The target was a DUF2262 domain-containing protein.

Target sequence: MSTAAEVPERLEIAGTTFVRIESPESIACWAARSDGPGDVDDPPPVSVVVEPAAAPGEPALDLAAVVLERFAELADAGAAYLRERLAEPEFGLDDTERAALAAPDPPFEEPEAVVWDDGTWLLRFAESSLGLADPYGIGVLFEGTEPTGVEDLSSADLM

Starting minibinder sequence: RRFFGGLPARRPAPENRAYYERLMRLLERLFARLAELRRRRAAGGLGRREEREVERQIREVRRQIRHAWAVVRALVRP

In silico complex, binder last:
Amino acid sequence: MSTAAEVPERLEIAGTTFVRIESPESIACWAARSDGPGDVDDPPPVSVVVEPAAAPGEPALDLAAVVLERFAELADAGAAYLRERLAEPEFGLDDTERAALAAPDPPFEEPEAVVWDDGTWLLRFAESSLGLADPYGIGVLFEGTEPTGVEDLSSADLM
Amino acid sequence: RRFFGGLPARRPAPENRAYYERLMRLLERLFARLAELRRRRAAGGLGRREEREVERQIREVRRQIRHAWAVVRALVRP
């Protein structure tokens, strides 16, 4: 059989090893390996997704590299974006939640990222005291390095 | 309420619907397990060995949630 473009089991992006994870046949997903080599700390929890399933193209690899290299900065930008956007009345925060949002330490923790092959990615804060983050967390959509929207994950189809 | 809804109106492709539903049920179980582990940690009274084991299990459940979530977002991405 002639070799078609194969979906690699591992990716190397910006010095981080990614390992393919289980997914439907039509989609390829990789996650940053949390047991990095030697005495290196765990990498940022970044995943890369390509649809249809294929080796990632340069745009996805370049974006993932930016997300990896600037992860703390981008997570801070995402939290600041949420602080501004969730203060708007339409999100319906109560007084306790508004106080948490205004506190010096924003109520968004445990950031992680899913990078797509179209120049966008999702920053997800897995932990938050805000009710709209229960149970799935709360997300910020990005285009490149710019936050573009709030993802209230509590309204996923199952809920 | 597009901002509050979170996900765009996109549904998983018909051929992936059963997979998506199983994955969302898996996520529900993992979140329930995570909540249970957090309660055990918060209650206190664990020995050092037990505390390390609870922390290990929390890290593993979080890893599984992260992997499942990446696939879910691929199936219903904007």
């Amino acid at each position: 059989m002639s070799t078609a473009a194969e979906v690699p089991e591992r990716l190397e992006i910006a010095g981080t090893t990614f390992v393919r994870i289980e997914s439907p046949e039509s989609i390829a997903c990789w996650a940053a390996r949390s047991d990095g080599p030697g005495d290196v700390d765990d990498p940022p929890p970044v995943s890369v997704v390509v649809e249809p399933a294929a080796a990632p193209g340069e745009p996805a690899l370049d974006l993932a590299a930016v997300v990896l290299e600037r992860f703390a900065e981008l997570a801070d930008a995402g939290a600041a974006y949420l602080r501004e956007r969730l203060a708007e009345p339409e999100f319906g925060l109560d007084d306790t939640e508004r106080a948490a949002l205004a506190a010096p330490d924003p109520p968004f923790e445990e950031p992680e990222a899913v990078v797509w092959d179209d120049g966008t990615w999702l920053l997800r804060f897995a932990e938050s005291s805000l009710g709209l983050a229960d149970p799935y967390g709360i997300g910020v959509l990005f285009e490149g390095t710019e936050p573009t929207g709030v993802e209230d994950l509590s309204s996923a189809d199952l809920m | 309420r597009r901002f509050f809804g979170g996900l765009p109106a996109r549904r998983p492709a018909p051929e992936n619907r059963a997979y998506y539903e199983r994955l969302m049920r898996l996520l529900e179980r993992l979140f329930a397990r995570l909540a249970e582990l957090r309660r055990r940690r918060a209650a206190g009274g664990l020995g050092r060995r037990e505390e390390r084991e609870v922390e290990r299990q929390i890290r593993e459940v979080r890893r599984q949630i992260r992997h499942a979530w990446a696939v879910v977002r691929a199936l219903v991405r904007p």

Every structure and effect described here was predicted by a computational model, not measured.

## Variant 1: F3R

The starting design served as the first template, the running best against which a variant was compared. F3R put a positive charge in the binder's N-terminal loop, where Phe3 had rested against the target's Phe91. The calculation had no real preference, and the template stayed. Arg3 found no lasting partner, while binder Arg59 gained a hydrogen bond to the backbone of target Pro37. The aromatic contact was probably either worth little or compensated for.

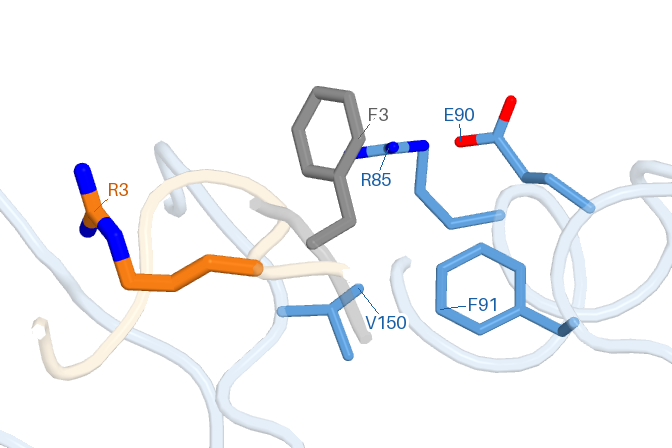
F3R, with the old side chain in gray, the new one in orange, and target Arg85, Glu90, Phe91 and Val150 in blue. These views use one predicted model apiece and draw its polar contacts as dashes; the description keeps to bonds found in a majority of the models.

## Variant 2: F3L

F3L replaced the same ring, next to target Phe91, with an aliphatic side chain. By the model, this variant was about as likely to bind as the template, and it was not kept. Leu3 made no stable contact either. That both a charged and a nonpolar residue could stand in suggested that this template depended little on position 3.

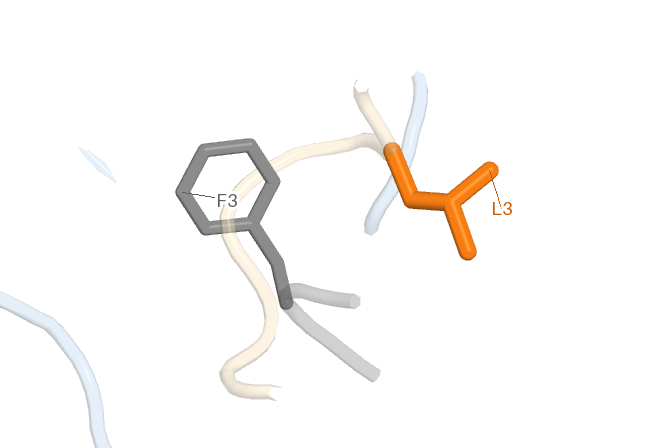
F3L, with the old binder laid onto the new pose and no target residue near enough to draw.

## Variant 3: L7Q/Y19M

L7Q/Y19M changed the binder's Leu7, a loop residue with no regular target partner, and Tyr19 in helix 1, which lay against target Ser23 and Pro24. The pair was expected to hurt. The model could not place the binder reliably, so there were no new contacts to interpret. A flexible methionine may have been a poor substitute for a flat ring beside proline, but the loss of Leu7 could also have mattered.

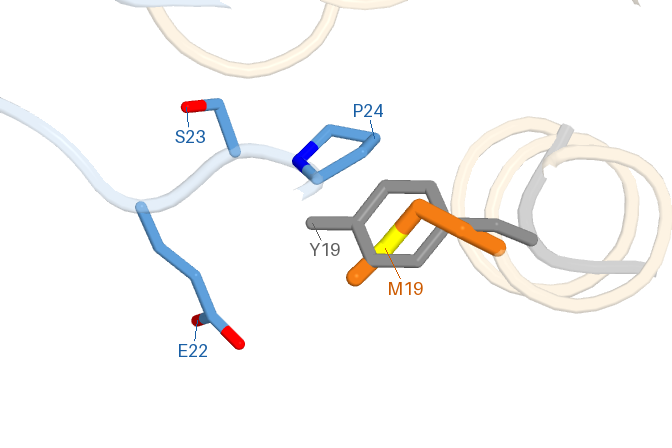
Y19M beside target Glu22, Ser23 and Pro24.

## Variant 4: A74Q

A74Q lengthened a small residue in the binder's helix 2 that touched target Ile27 and Val49. The calculation favored the substitution, and this variant became the template. Gln74 kept both nonpolar contacts and added hydrogen bonds to target Glu51 and Trp116. Alanine had apparently left room for a side chain whose methylene groups could lie along the nonpolar surface while its amide reached polar partners. Contacts also moved in the binder's loop, where Arg2 took over from Phe3 at target Phe91.

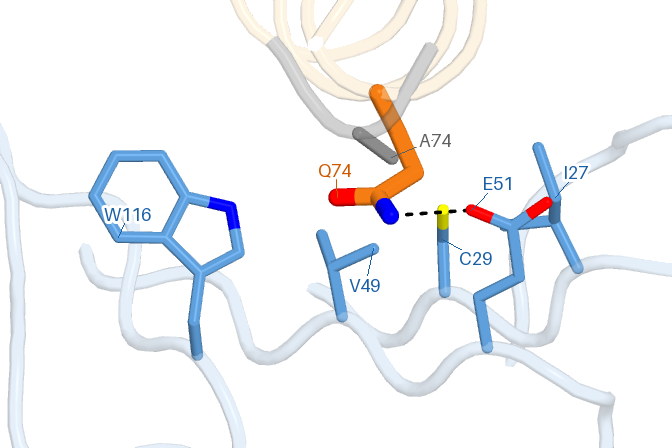
A74Q among target Ile27, Cys29, Val49, Glu51 and Trp116.

## Variant 5: G5Y/Y20F

G5Y/Y20F involved two hydrogen-bonding binder residues: the backbone of Gly5 bonded to target Glu151, and Tyr20 in helix 1 bonded to the backbone of target Leu158. The model rated this variant less likely to bind. The binder shifted, with Tyr5 making a backbone-to-backbone hydrogen bond to target Val150 and Phe20 leaning on target Ala156. Removing the tyrosine hydroxyl was one plausible cost, and restricting a flexible glycine in the loop was another.

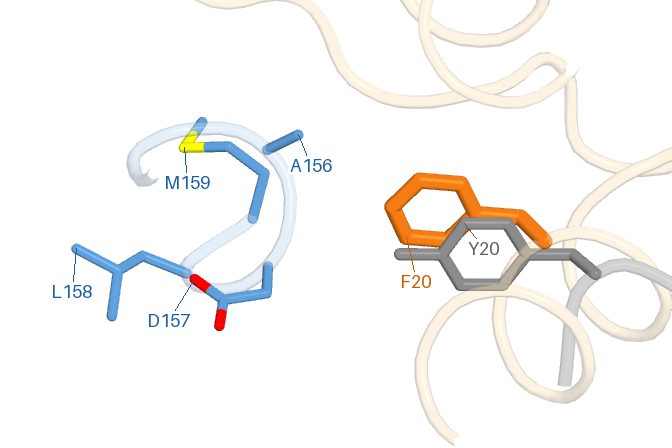
Y20F near target Ala156, Asp157, Leu158 and Met159.

## Variant 6: H67W

H67W enlarged a ring in binder helix 2 that sat against target Ile21 and Ala31. It was strongly disfavored by the calculation. Trp67 still reached Ile21 but no longer met Ala31. The indole probably could not settle where the smaller imidazole had, an example of how extra nonpolar surface is of little use when its shape does not fit.

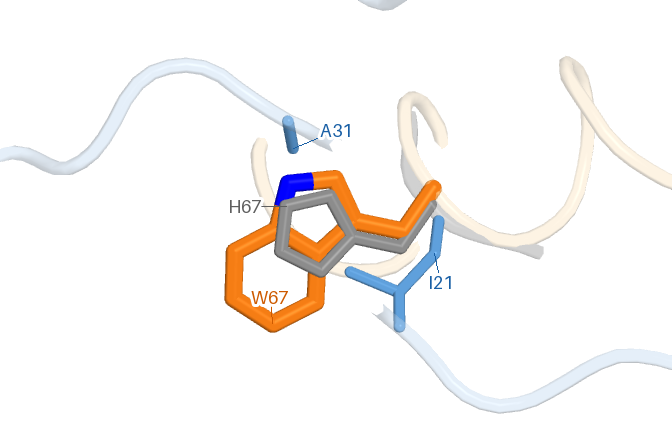
H67W with target Ile21 and Ala31.

## Variant 7: R62K/H67V

R62K/H67V altered two residues of binder helix 2. Arg62 had formed salt bridges with target Glu110 and Glu127, and His67 had touched target Ile21 and Ala31. Binding became much less likely, by the model. In a shifted pose, Lys62 bridged only to Glu110, and Val67 touched only Ile21. Lysine's single amino group is less suited than arginine's broad guanidinium to spanning two carboxylates. Both replacements of His67 also lost Ala31, so either substitution here could have contributed.

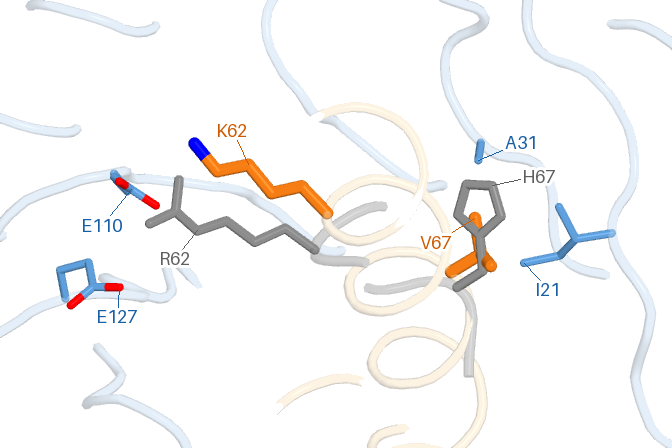
R62K/H67V with target Ile21, Ala31, Glu110 and Glu127.

## Variant 8: M24V

M24V shortened a residue of binder helix 1 that contacted target Leu158. The substitution was expected to hurt. Val24 retained that contact, but binder Arg2 lost its backbone hydrogen bond with target Asp152 and some packing. The local contacts did not explain the result. Valine's shorter reach and lower helix propensity were possible causes.

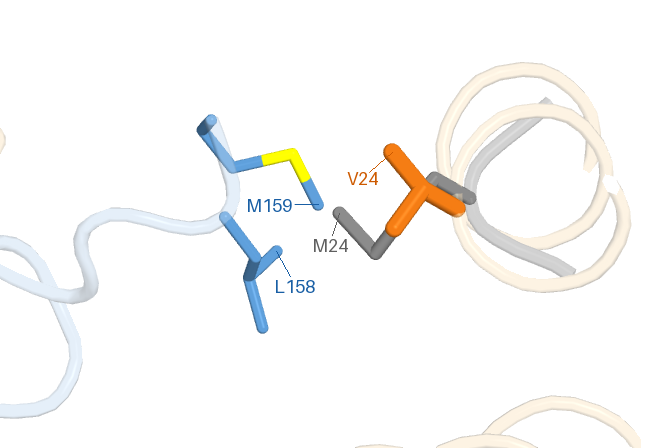
M24V next to target Leu158 and Met159.

## Variant 9: R2K/F3R

R2K/F3R changed neighbors in the binder's loop. Arg2 had made a salt bridge with target Glu90, touched Phe91 and paired its backbone with Asp152, while Phe3 lay on target Leu153 and Leu158. The calculation disfavored the combination. Lys2 only grazed target Leu132 and Asp152, Arg3 only brushed Asp152, and the loop lost its backbone hydrogen bonds to target Glu151. The loop seemed to have loosened. F3R alone had been neutral, but on a template where Phe3 sat elsewhere, so R2K could not take all the blame.

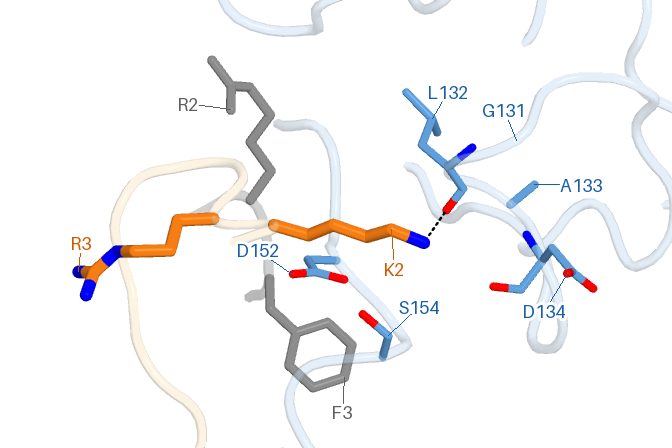
R2K/F3R near target Leu132, Asp134 and Asp152, with the old binder laid onto the new pose.

## Variant 10: F4H/W69M

F4H/W69M replaced binder Phe4, whose backbone bonded to target Glu151, and Trp69 in helix 2, which covered target Leu153 and Leu158. Together they were expected to hurt considerably. The binder adopted a different pose, with Met69 against target Trp116 and His4 lacking a consistent partner. The broad, rigid indole may have helped set the binder's orientation, although its loss was not tested alone.

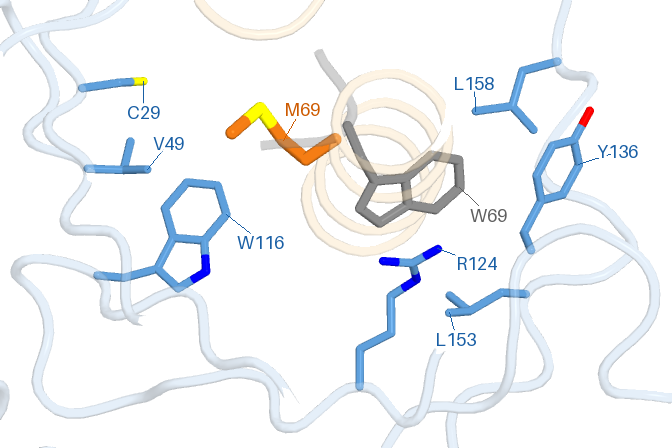
W69M with target residues including Trp116, Arg124, Tyr136, Leu153 and Leu158.

## Variant 11: Y19F/R38K

Y19F/R38K made two conservative changes in binder helix 1, where Tyr19 met target Ser23 and Pro24 and Arg38 formed a salt bridge with target Glu127. This variant was more likely to bind, by the model, and both substitutions entered the template. Phe19 kept its contacts and added target Glu22, Lys38 preserved the salt bridge, and binder Asn16 came against Pro24. A ring without a hydroxyl may have fitted this target loop more closely, but the lysine's share could not be separated.

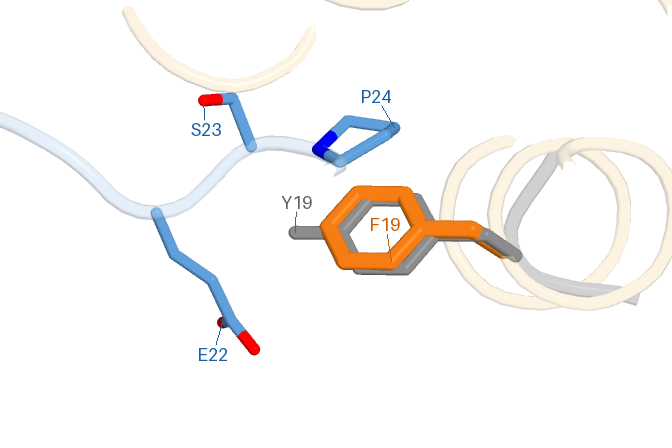
Y19F beside target Glu22, Ser23 and Pro24.

## Variant 12: F19Y/R59N

F19Y/R59N returned the hydroxyl to the binder ring lying along target Glu22, Ser23 and Pro24. It also shortened Arg59 in helix 2, which bonded to the backbone of target Pro37 and touched Gly38. The pair was disfavored by the calculation. Tyr19 gained a hydrogen bond to the Ser23 backbone but left Glu22, and Asn59 held no contact, probably for lack of reach. This agreed with a preference for phenylalanine at position 19 without proving it.

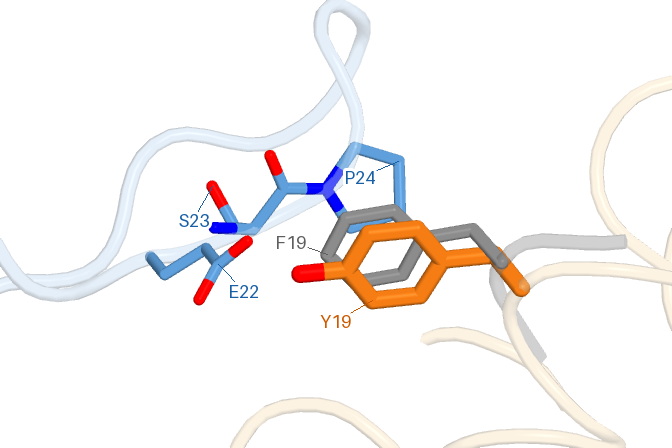
F19Y beside target Glu22, Ser23 and Pro24.

## Variant 13: N16G

N16G removed a side chain early in binder helix 1 that rested on target Pro24. The model judged binding less likely. Gly16 made no lasting contact, and binder Gly5 lost its backbone hydrogen bond to target Glu151. The cost probably came from leaving the proline less covered, from glycine's tendency to loosen a helix, or from both.

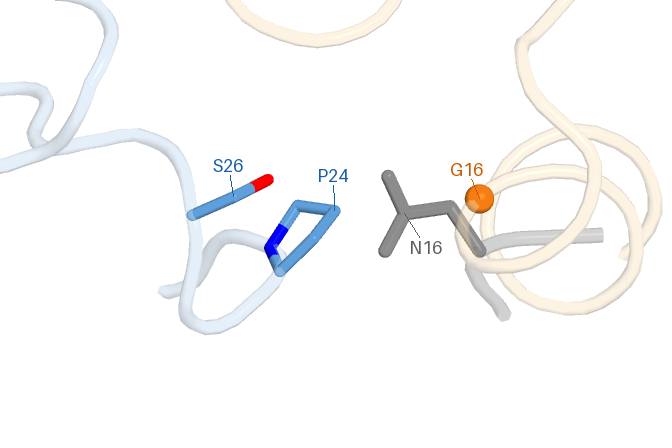
N16G near target Pro24 and Ser26.

## Variant 14: F31Y

F31Y added a hydroxyl to a ring in binder helix 1 that leaned on target Tyr136. It was expected neither to help nor to hurt, and the template kept Phe31. Tyr31 maintained the same contact, suggesting that the ring did the work and that the hydroxyl was simply tolerated.

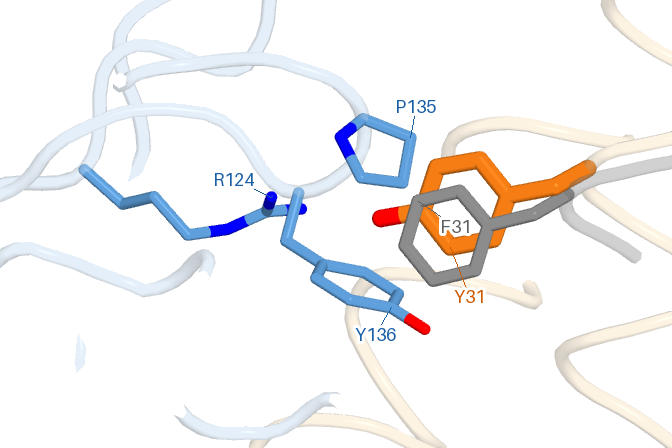
F31Y with target Arg124, Pro135 and Tyr136.

## Variant 15: V71Y

V71Y introduced a large aromatic residue into binder helix 2, where Val71 sat against target Ser23 and Cys29. The calculation heavily disfavored it. No dependable pose emerged, so the new contacts were unknown. The simplest inference was that a space suited to valine could not hold tyrosine without pushing the helix away.

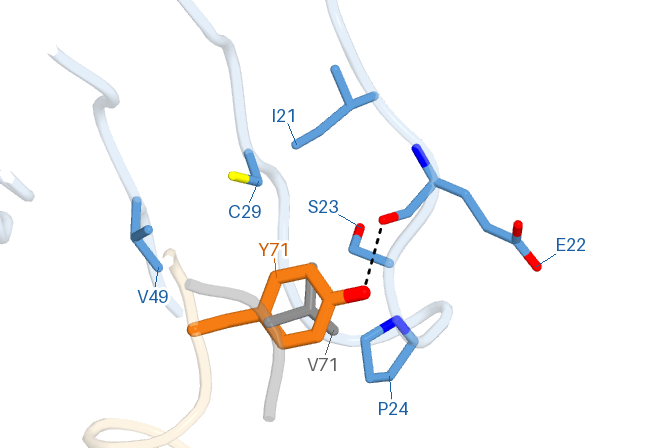
V71Y with target residues including Ile21, Ser23, Cys29 and Val49.

## Variant 16: R11E/R73L

R11E/R73L replaced two binder arginines. Arg11 in the loop had no regular partner, whereas Arg73 in helix 2 touched target Trp116 and Leu122 and formed a salt bridge with Glu151. The pair was expected to help and was carried into the template. Leu73 kept only Trp116, and Glu11 just skimmed target Leu158. Elsewhere, binder Phe4 settled on target Trp116 and Leu141, and binder Tyr20 bonded to the backbone of target Ala156. Leucine may have allowed a nonpolar cluster around Trp116 that outweighed the salt bridge, though the charge reversal could also have repositioned the loop.

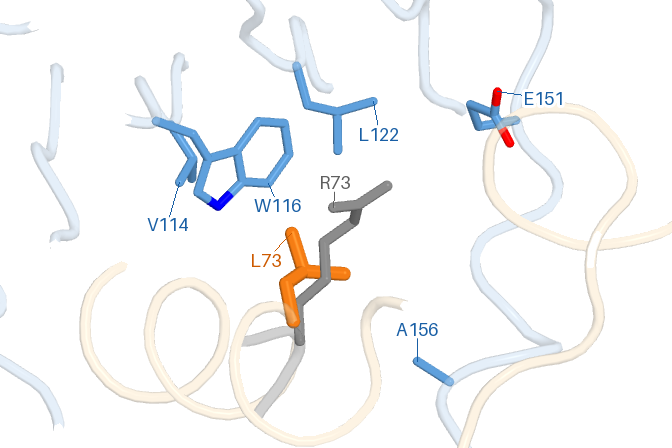
R73L among target Val114, Trp116, Leu122, Glu151 and Ala156.

## Variant 17: F4S/E21L

F4S/E21L changed binder Phe4, which touched target Trp116 and Leu141 and bonded through its backbone to Glu151, along with Glu21 in helix 1, which met target Met159. By the model, the result was less likely to bind. The pose shifted, neither new residue held a contact, and binder Arg10 lost its salt bridge with target Glu51. Serine was probably too small and polar to replace the ring, although E21L may have added to the cost.

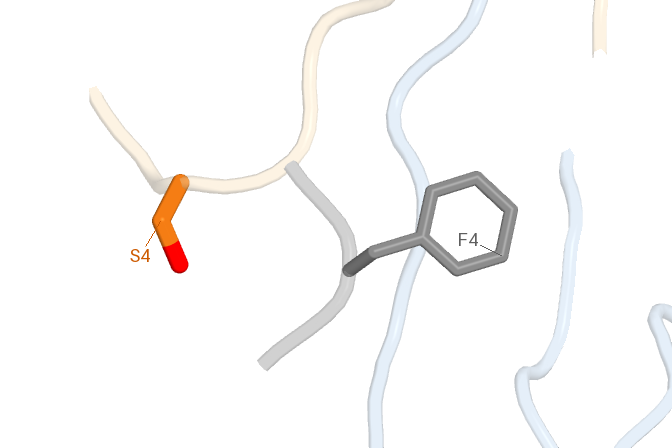
F4S, with the old binder laid onto the new pose and no target residue near enough to draw.

## Variant 18: F3Q/F19K

F3Q/F19K exchanged two binder rings for polar side chains. Phe3 had lain on target Leu153, Ser155 and Ala156, and Phe19 on target Glu22, Ser23 and Pro24. This variant was disfavored by a wide margin in the calculation. The binder sat differently, with Gln3 unengaged and Lys19 against target Pro135 and Tyr136, hydrogen-bonded to the proline's backbone. Losing aromatic contacts on two separate patches at once probably undermined the earlier orientation.

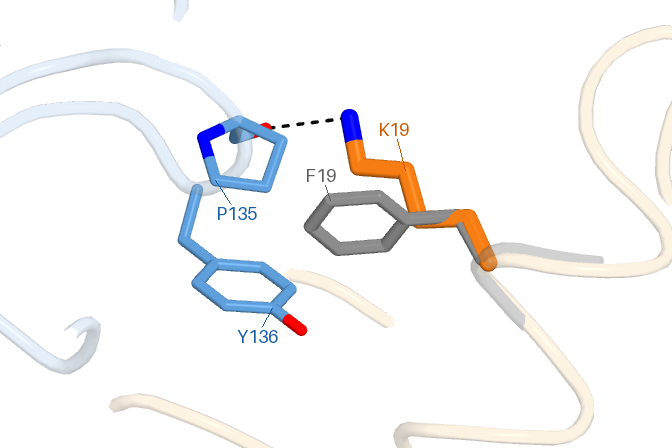
F19K near target Pro135 and Tyr136, with the old binder laid onto the new pose.

## Variant 19: Y20S/R77L

Y20S/R77L replaced binder Tyr20, which bonded to the backbone of target Ala156 and Leu158 and lay against Leu158 and Met159. It also replaced Arg77 in the binder's tail, which touched target Trp116, formed a salt bridge with Asp118 and bonded to Thr120. The substitutions were expected to hurt greatly. Neither Ser20 nor Leu77 kept a stable contact, and binder Phe4 left Trp116. Serine presumably lacked the reach to place its hydroxyl, and leucine could not supply arginine's polar bonds. Their separate costs were unknown.

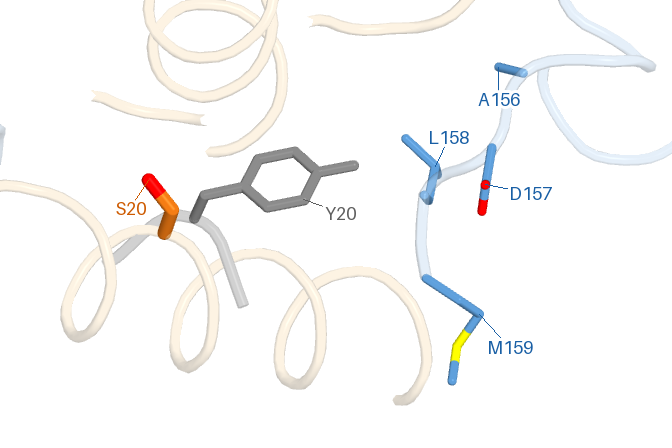
Y20S near target Ala156, Asp157, Leu158 and Met159.

## The final design

The best design was variant 16, which carried R11E/Y19F/R38K/R73L/A74Q. By the model, it was far more likely to bind than the start, and its interface was predicted with confidence.

Final sequence: RRFFGGLPAREPAPENRAFYERLMRLLERLFARLAELKRRRAAGGLGRREEREVERQIREVRRQIRHAWAVVLQLVRP

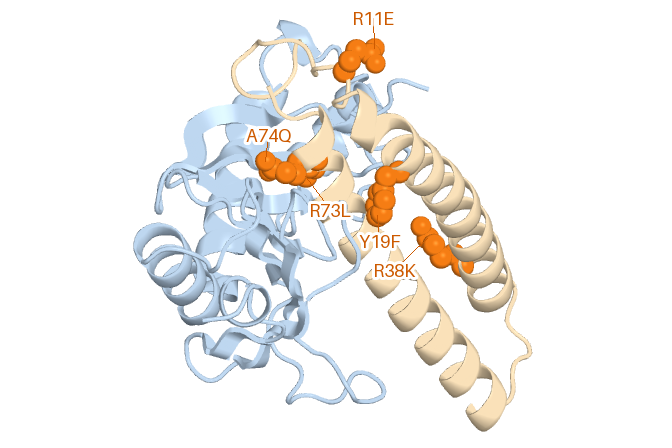
The final complex, with the target in pale blue, the binder in pale orange and the side chains that differ from the start as orange spheres.

## What the predictions favored

Along binder helix 2, the predictions favored a close match of size. His67 suited target Ile21 and Ala31, compact Val71 suited Ser23 and Cys29, and the longer Gln74 added hydrogen bonds to Glu51 and Trp116. Single substitutions supported these choices, as well as Asn16 over glycine and Met24 over valine in helix 1. Position 31 accepted either phenylalanine or tyrosine against target Tyr136.

Paired substitutions gave less certain support to aromatic binder residues: Phe19 on the target's Pro24 loop, Tyr20 on its C-terminal backbone, Trp69 on its Leu153, and Phe4 joining the nonpolar Leu73 on its Trp116. The favored design also met acidic patches with positive charge, placing Lys38 at target Glu127, Arg62 between Glu110 and Glu127, and Arg77 at Asp118.

The calculations argued against bulky rings at binder positions 67 and 71, against small or polar replacements for well-seated aromatic residues, and against trading Arg62 or Arg77 for side chains unable to engage several polar partners at once.